# Substitutions in a nanobody designed against a bacterial DUF3846 protein

The starting design was a 125-residue nanobody (VHH) that sat against a bacterial DUF3846 domain-containing protein mainly through CDR3, with support from CDR1. All structures, and all judgments of whether a substitution strengthened, weakened or maintained binding, came from computation rather than measurement.

Target sequence: MKEEKIKVLALLPMELPKEIELDNTLEAMQKFVGGLIECITLSDTGSAVTLVCNDEGKLLGLPLNRPLWDGADVLAGPGFLAGCDNEGNLTSLPQSAMDFYKEKFRAFIIEI

Starting nanobody: QVQLQESGGGLVQAGGSLRLSCTTSGFTRNWIGLSWFRQAPGEEREFVGEIRTPSGSTRYADSVKGRFTISRDNAKNTFYLQMNSLKTEDTAVYYCARLIYRIAGAEDPKYYNPWGQGTQVTVSS

Folding the sequences together gives this model.
Amino acid sequence: MKEEKIKVLALLPMELPKEIELDNTLEAMQKFVGGLIECITLSDTGSAVTLVCNDEGKLLGLPLNRPLWDGADVLAGPGFLAGCDNEGNLTSLPQSAMDFYKEKFRAFIIEI
Amino acid sequence: QVQLQESGGGLVQAGGSLRLSCTTSGFTRNWIGLSWFRQAPGEEREFVGEIRTPSGSTRYADSVKGRFTISRDNAKNTFYLQMNSLKTEDTAVYYCARLIYRIAGAEDPKYYNPWGQGTQVTVSS
Repeated sequence: MKEEKIKVLALLPMELPKEIELDNTLEAMQKFVGGLIECITLSDTGSAVTLVCNDEGKLLGLPLNRPLWDGADVLAGPGFLAGCDNEGNLTSLPQSAMDFYKEKFRAFIIEI
Repeated sequence: QVQLQESGGGLVQAGGSLRLSCTTSGFTRNWIGLSWFRQAPGEEREFVGEIRTPSGSTRYADSVKGRFTISRDNAKNTFYLQMNSLKTEDTAVYYCARLIYRIAGAEDPKYYNPWGQGTQVTVSS
């Protein structure tokens, strides 16, 4: 059964990570990131974690957010982290992943 | 920028087989899924099947179940649609599309971006 609202870790450029609640719909997520979304699986933890971000963030020149995969790529523009269930739905981010990524993403890219 | 290109379409006799390829480019290593759709003249795009990544779980429309198989070759950044026991009803333009939203039963085209350009499959009797 799909959760109607999910608790996620918001990652905004130049801001510390923040727990927020978001409607679990494509429309709300596209509004949050400011365009078409893409979903990326992160494998730093034992749980499946999804990064939802702007599909065209770098092309649109959105503010840089955080490096990904030790700098092999970069997140541009707003994004958030959510969990995933076995049926393929997005879910609330488990607390252990919430705590882990709050620490991992404390540092953000500074743009002058 | 993610880009998709289908290939392998053509003319085939009923009962025959054909394998379509969907070559992916851009940043694709952490995709959550890819689906095949098809569109016959005068009709809307119809879901054919999906593959979720990294699990490899697949799901198919009833009209193709048991005849079509989706697979992935990560080394070549390519997804395949193996079509067996082809029927004239399978004649269509076939598209691959990247799943952008984690939802069970993602058959609505709005959950997919980008789309390939399509490849024509024609099944003669």

Residues are numbered sequentially along each chain, not by an antibody scheme. In CDR3, Arg98 formed salt bridges with target Glu38 and Asp55, and Asn113 also hydrogen-bonded to that aspartate. Binder Tyr101 lay against a hydrophobic patch including target Leu26, Met29, Ile37 and Leu90, and the next three binder residues ran alongside the target segment from Glu87 to Leu90. In CDR1, Arg29, Asn30 and Ile32 together covered target Cys39, Ile40 and Trp69.

Each variant was built on and compared with the best design so far, called the working design.

## 1. F27R and R98H

Combining F27R with R98H caused a large predicted loss of affinity. Binder Phe27 had made no steady target contact, whereas Arg98 had paired with target Glu38 and Asp55. Histidine is shorter and mostly neutral, so it probably served this acidic pair poorly. The variant could not be placed reliably on the target, however, and neither substitution was tested alone.

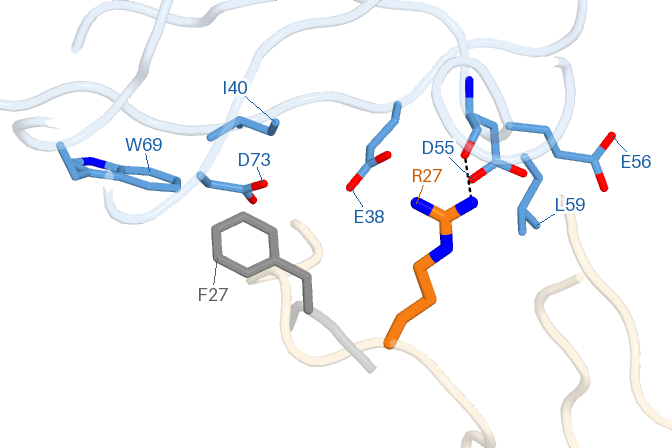
F27R near target Glu38, Ile40 and Trp69, with the old side chain in gray, the new one in orange and target residues in blue. Only one of the repeated predictions is pictured each time, with dashes for its possible hydrogen bonds; some don't hold up in repeat predictions, and the text doesn't count them.

## 2. I100V and R102L

With I100V and R102L, predicted affinity decreased sharply. Binder Ile100 had rested on target Ile37, a contact that the smaller valine may have loosened. Leucine at 102 could not reproduce the arginine's hydrogen bonds to target Thr41 and Thr50, but without a dependable model of the new complex, it was unclear whether that mattered.

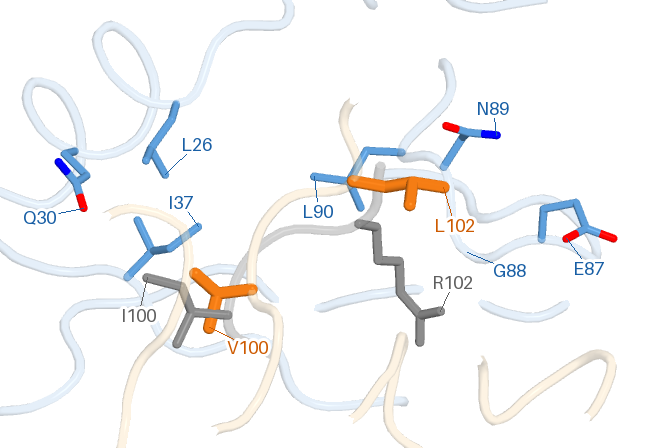
R102L and I100V with target residues including Ile37, Gly88 and Leu90.

## 3. R102K and N113W

The variant carrying R102K and N113W showed a large predicted loss. Lysine retained the positive charge at binder position 102, so that charge was not enough to preserve the interface. Tryptophan put a bulky ring where the small Asn113 had met target Asp55. Crowding is plausible, although no trustworthy binding geometry emerged to show it.

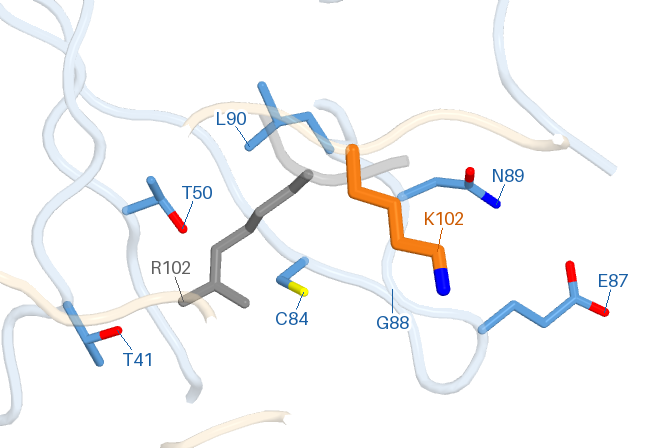
R102K, with the variant laid onto the earlier design's pose, beside target Thr41, Thr50, Cys84 and Leu90.

## 4. Y101F and A104V

Y101F and A104V together greatly decreased predicted affinity. Binder Tyr101 had hydrogen-bonded to both the side chain and backbone of target Asn24, and phenylalanine lacks the hydroxyl for this. Valine added a branched side chain where binder Ala104 had fitted against target Glu87 and Asn89. Either change could have been responsible, and the new contacts were unresolved.

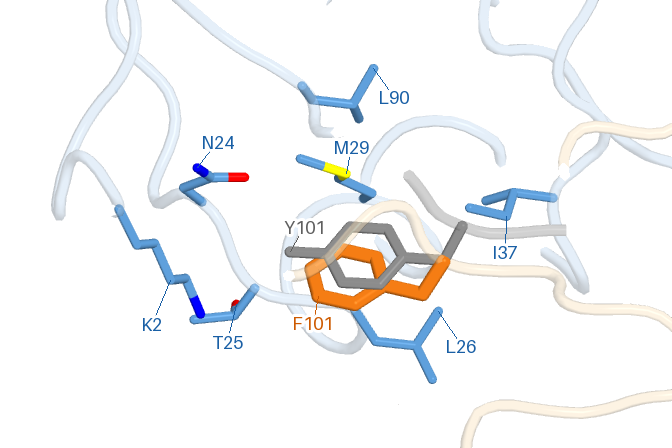
Y101F among target Asn24, Leu26, Met29 and Leu90.

## 5. N30S and I32F

Two CDR1 substitutions, N30S and I32F, produced a large predicted loss. Binder Asn30 had lain against target Ile40 and Trp69, and binder Ile32 against target Cys39. A rigid phenyl ring may have been too large for the latter site, but the variant's placement was too uncertain to confirm this.

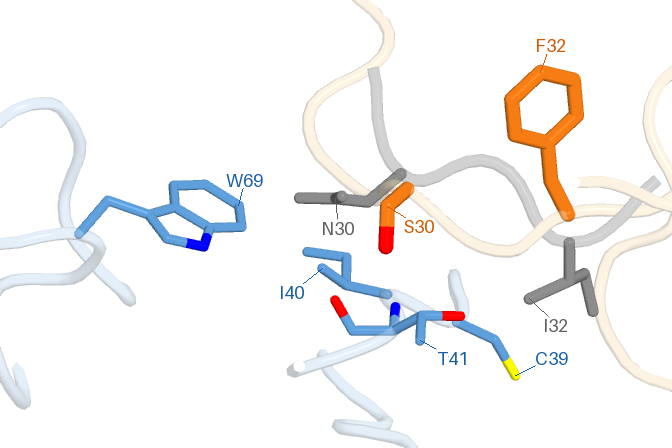
N30S and I32F, with the variant laid onto the earlier design's pose, near target Cys39, Ile40, Thr41 and Trp69.

## 6. R98Y and N113G

Predicted affinity decreased steeply with R98Y and N113G. The pair removed both binder side chains that had engaged target Asp55, along with the salt bridge to target Glu38. No convincing complex was obtained, possibly because neither tyrosine nor glycine offers a countercharge to these carboxylates.

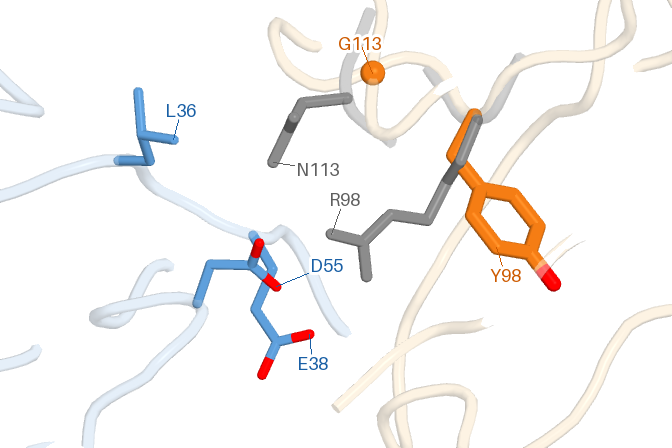
R98Y and N113G, with the variant laid onto the earlier design's pose, beside target Leu36, Glu38 and Asp55.

## 7. R98N and A104T

Pairing R98N with A104T gave a large predicted loss, leaving the starting nanobody as the working design. Threonine added bulk next to target Glu87 and Asn89, while asparagine removed the charge facing target Glu38 and Asp55. Like the other variants lacking Arg98, this one had no well-defined bound position. That pattern suggested a need for the salt bridges, though each variant carried a second substitution.

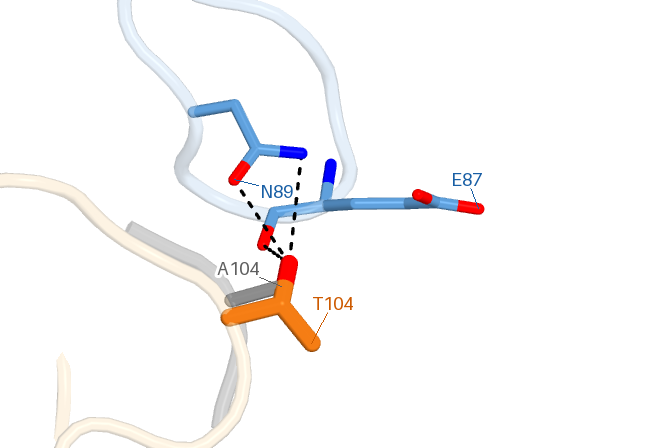
A104T beside target Glu87 and Asn89.

## 8. N30S and R102G

N30S with R102G increased predicted affinity, and both entered the working design. Binder Ser30 exchanged the asparagine's contacts with target Ile40 and Trp69 for packing against target Thr41 and a hydrogen bond to its backbone. Gly102 gave up the arginine's extensive contacts and only grazed target Gly88, Asn89 and Leu90.

The surrounding interface rearranged. Binder Arg52, in CDR2, gained hydrogen bonds to target Asn89 and the Glu87 backbone, and binder Ile32 reached target Gly88. Meanwhile, binder Tyr101, Ile103 and Ala104 lost contacts with target Ile37, Gly88 and Glu87, respectively. Removing the long arginine may have let the other loops approach. Since N30S was tolerated here, I32F became the likelier cause of the loss in variant 5.

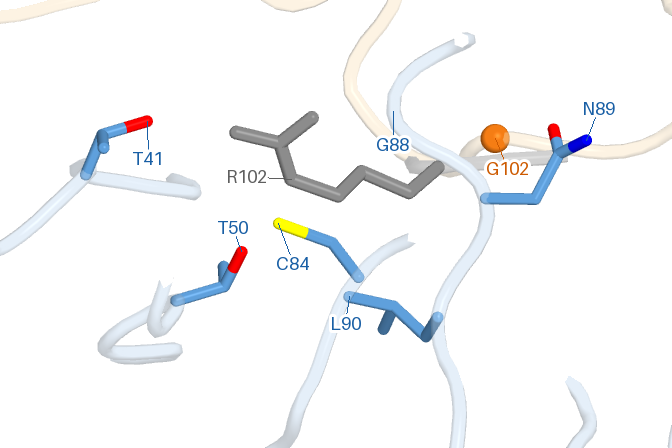
R102G with target Thr41, Thr50, Cys84 and Gly88 to Leu90.

## 9. I32W and R52S

Introducing I32W and R52S led to a large predicted loss. Serine was probably too short to keep the bonds from binder Arg52 to target Glu87 and Asn89. Tryptophan replaced an isoleucine that had fitted against target Cys39 and Gly88. As with phenylalanine at this position, the complex could not be modelled with confidence, hinting at limited room for an aromatic ring.

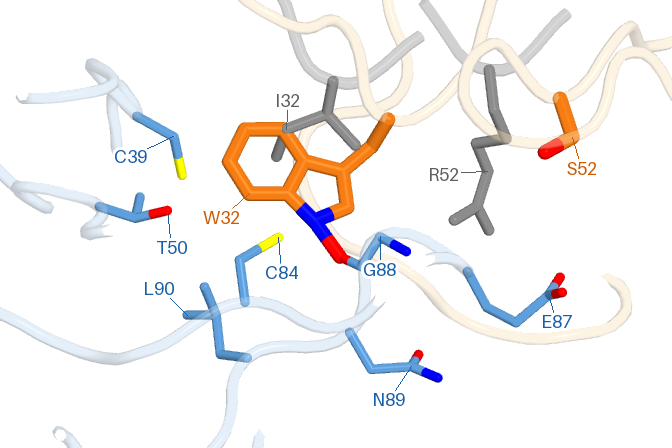
I32W and R52S near target Cys39, Glu87, Gly88 and Asn89.

## 10. I100P and G102P

The double substitution I100P and G102P strongly decreased predicted affinity. Binder Ile100 had contacted target Ile37, while Gly102 had only skimmed the target. Proline restricts backbone angles and lacks an amide hydrogen, so one proline or the combination may have distorted CDR3 around Tyr101. There was no reliable structure to distinguish these possibilities.

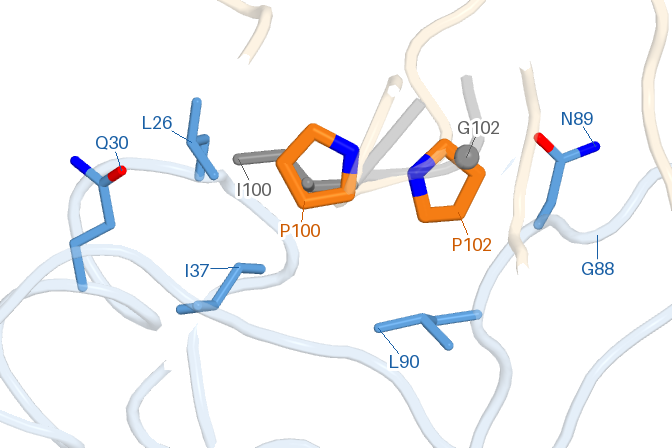
G102P and I100P with target residues including Ile37, Asn89 and Leu90.

## 11. Y101F and N113G

A large predicted loss followed Y101F and N113G. In the working design, Tyr101 hydrogen-bonded to target Lys2 as well as Asn24, and binder Asn113 contacted target Leu36 and Asp55. The variant's own contacts could not be established. Both Y101F variants fared badly, consistent with a role for the hydroxyl, but the same was true of both N113G variants.

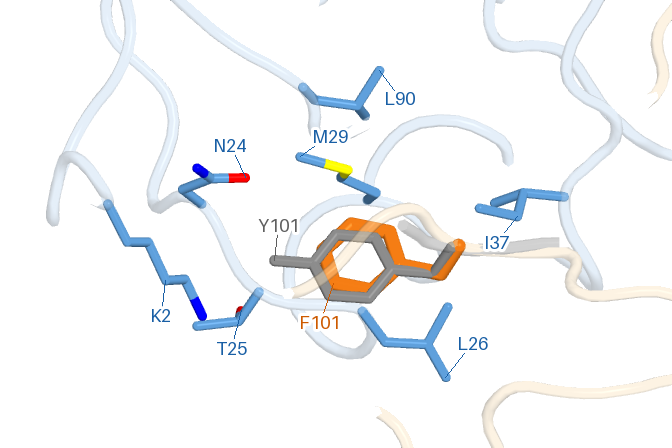
Y101F beside target Lys2, Asn24, Leu26 and Met29.

## 12. R29H and Y101R

R29H combined with Y101R decreased predicted affinity by a wide margin. Histidine shortened the binder side chain that had lain on target Trp69. Arginine at 101 replaced an aromatic ring with a flexible cation, probably a poor match for target Leu26, Met29 and Leu90 and the nearby Lys2. This inference rests on the old contacts, as the new arrangement was uncertain.

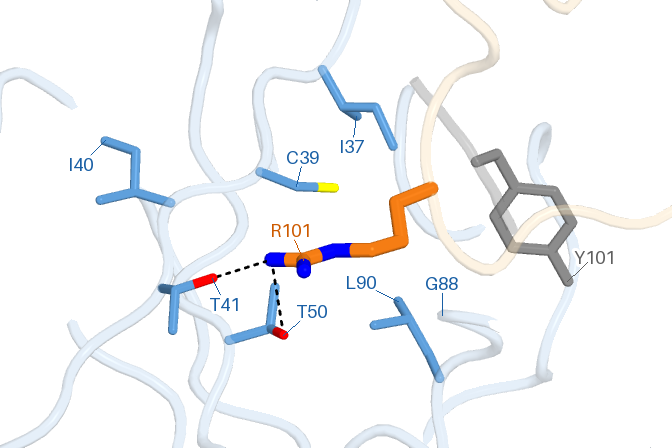
Y101R with target residues including Ile37, Cys39, Thr41 and Leu90.

## 13. W31I and N113H

W31I and N113H yielded a predicted gain and were carried forward. Neither tryptophan nor isoleucine at binder position 31 made steady contact with the target. His113 stayed against target Leu36 but lost the hydrogen bond to Asp55, which was evidently dispensable here.

Elsewhere, binder Phe27 gained packing with target Ile40, and binder Arg52 with target Glu87. Binder Ser30 shifted its packing from target Thr41 to Glu38, and binder Ile32 left target Gly88. CDR1 may have settled more favorably, but the contacts of the substituted residues do not explain the gain.

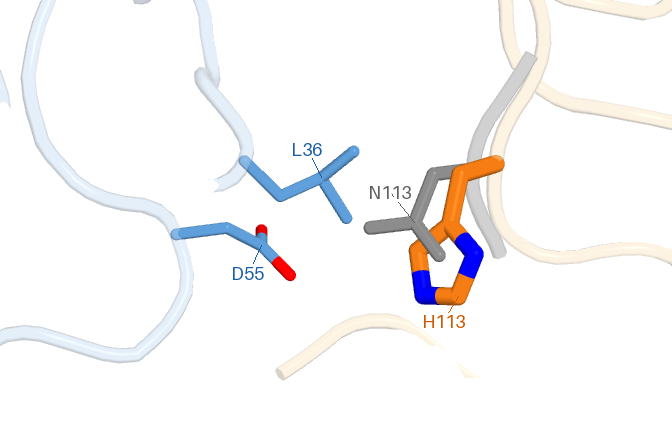
N113H beside target Leu36 and Asp55.

## 14. A104K and Y111E

With A104K and Y111E, the predicted loss was large. Binder Lys104 lacked the alanine's backbone hydrogen bond to target Asn89 and merely brushed that residue and target Met1. Glu111 lost the tyrosine's contact with target Leu26, a nonpolar surface ill suited to a carboxylate. Although some new packing appeared elsewhere, binder Arg98 lost its salt bridge to target Glu38 and binder Ile32 left target Cys39, suggesting a wider disturbance.

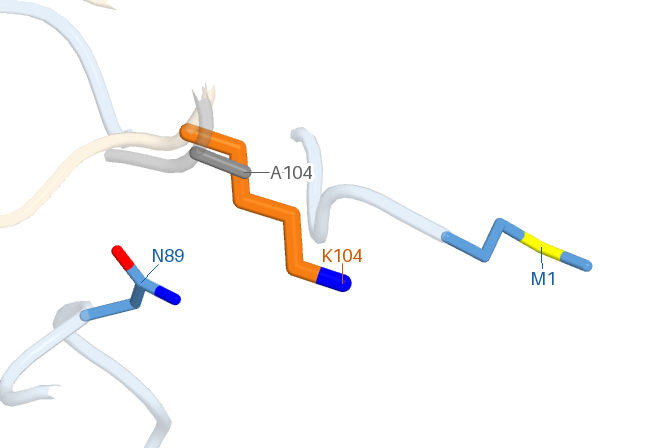
A104K near target Met1 and Asn89.

## 15. F27N and S30N

F27N and the reversion S30N decreased predicted affinity, though less severely than the preceding variant. Binder Phe27 had come to rest on target Ile40 and Trp69, whereas the smaller, polar Asn27 made no lasting contact. Asn30 hydrogen-bonded to target Glu38 and touched Ile40, which apparently did not compensate. Once again, binder Arg98 parted from target Glu38 and binder Ile32 from target Cys39.

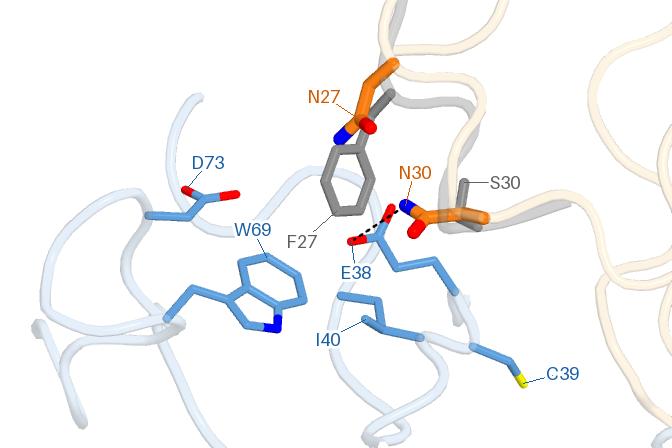
S30N and F27N near target Glu38, Ile40 and Trp69.

## 16. G102P and K110E

Predicted affinity increased with G102P and K110E, and this variant became the working design. By this stage binder Gly102 had a backbone hydrogen bond to target Leu90. Pro102 kept it and added packing against target Cys39 and Leu90, suggesting that the compact ring filled a small hydrophobic space and perhaps steadied the loop.

Glu110 lost the lysine's salt bridge to target Glu27 and made only glancing contact with target Leu26. Binder Arg52 also lost its packing with target Glu87, and binder Ser55 a backbone bond to target Asn86. The contacts make proline the more plausible contributor, but it was not tested alone. Its acceptance here pointed to I100P, or the paired prolines, as the likelier problem in variant 10.

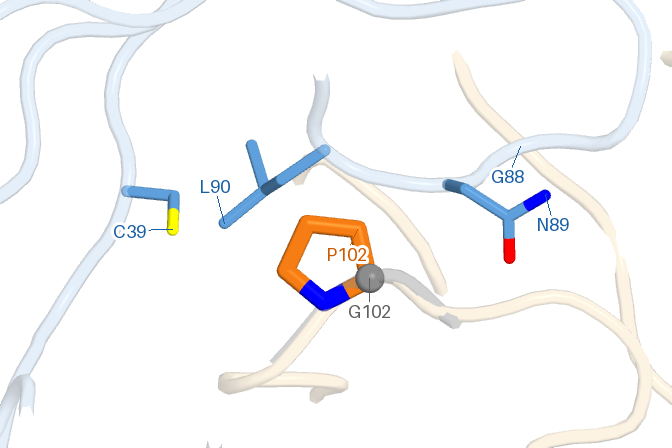
G102P with target Cys39, Gly88, Asn89 and Leu90.

## 17. R52N and H113Y

R52N together with H113Y caused a large predicted loss. Binder Arg52 had only lightly touched target Gly88, and Asn52 made no steady contact, while Tyr113 lay against target Leu36 as histidine had. These small local changes explain little, so the effect may have been indirect. Binder Tyr101 lost its hydrogen bond to target Lys2 and binder Pro102 its backbone bond to target Leu90, although binder Gln1 gained a bond to the target's Asp55 backbone.

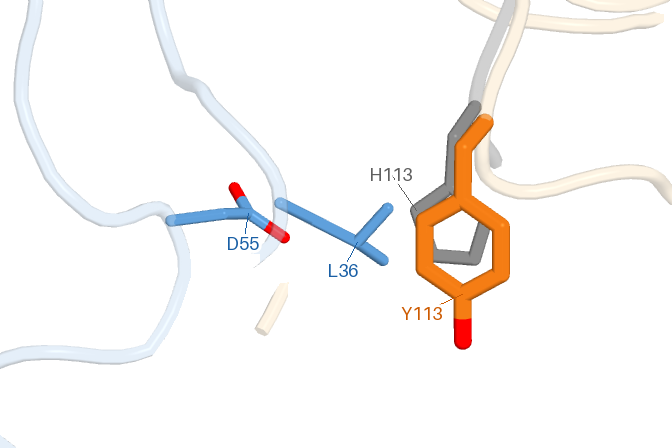
H113Y beside target Leu36 and Asp55.

## The final design and what the target favors

Variant 16 was the best overall. It carried N30S, W31I, R102P, K110E and N113H, with a confidently modelled interface and a large predicted gain in affinity over the start.

Final nanobody: QVQLQESGGGLVQAGGSLRLSCTTSGFTRSIIGLSWFRQAPGEEREFVGEIRTPSGSTRYADSVKGRFTISRDNAKNTFYLQMNSLKTEDTAVYYCARLIYPIAGAEDPEYYHPWGQGTQVTVSS

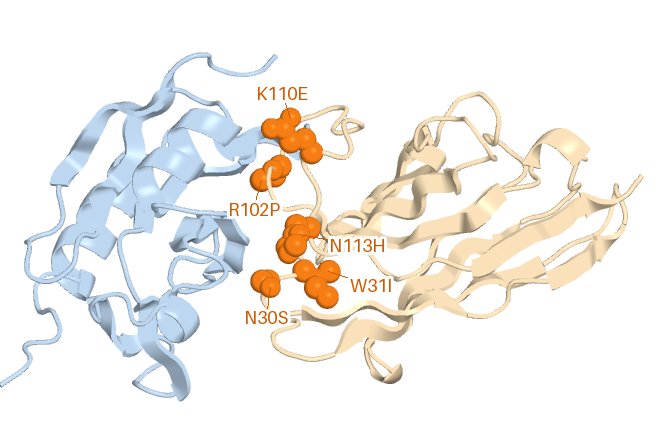
The final complex, with the target in pale blue, the binder in pale orange and side chains that differ from the start as orange spheres.

Because substitutions came in pairs, preferences at single positions remain inferences. The predictions favor two CDR3 anchors: a long cation, Arg98, against target Glu38 and Asp55, and a hydroxyl-bearing ring, Tyr101, that covers target Leu26, Met29 and Leu90 while bonding to Lys2 and Asn24. They favor compact residues nearby, with proline at 102 and alanine at 104 allowing backbone hydrogen bonds to target Leu90 and Asn89. Around this core, binder Arg29, Ile32, Ile100, Tyr111 and His113 supply packing against target Trp69, Cys39, Ile37, Leu26 and Leu36, respectively.

The original side-chain hydrogen bonds at binder positions 102 and 113 and the salt bridge at 110 appear expendable. The predictions argue against removing the charge at 98, replacing Tyr101, putting aromatic bulk at 32, enlarging Ala104, shortening or constraining Ile100, and exchanging the rings at 27 or 111 for smaller polar or charged side chains.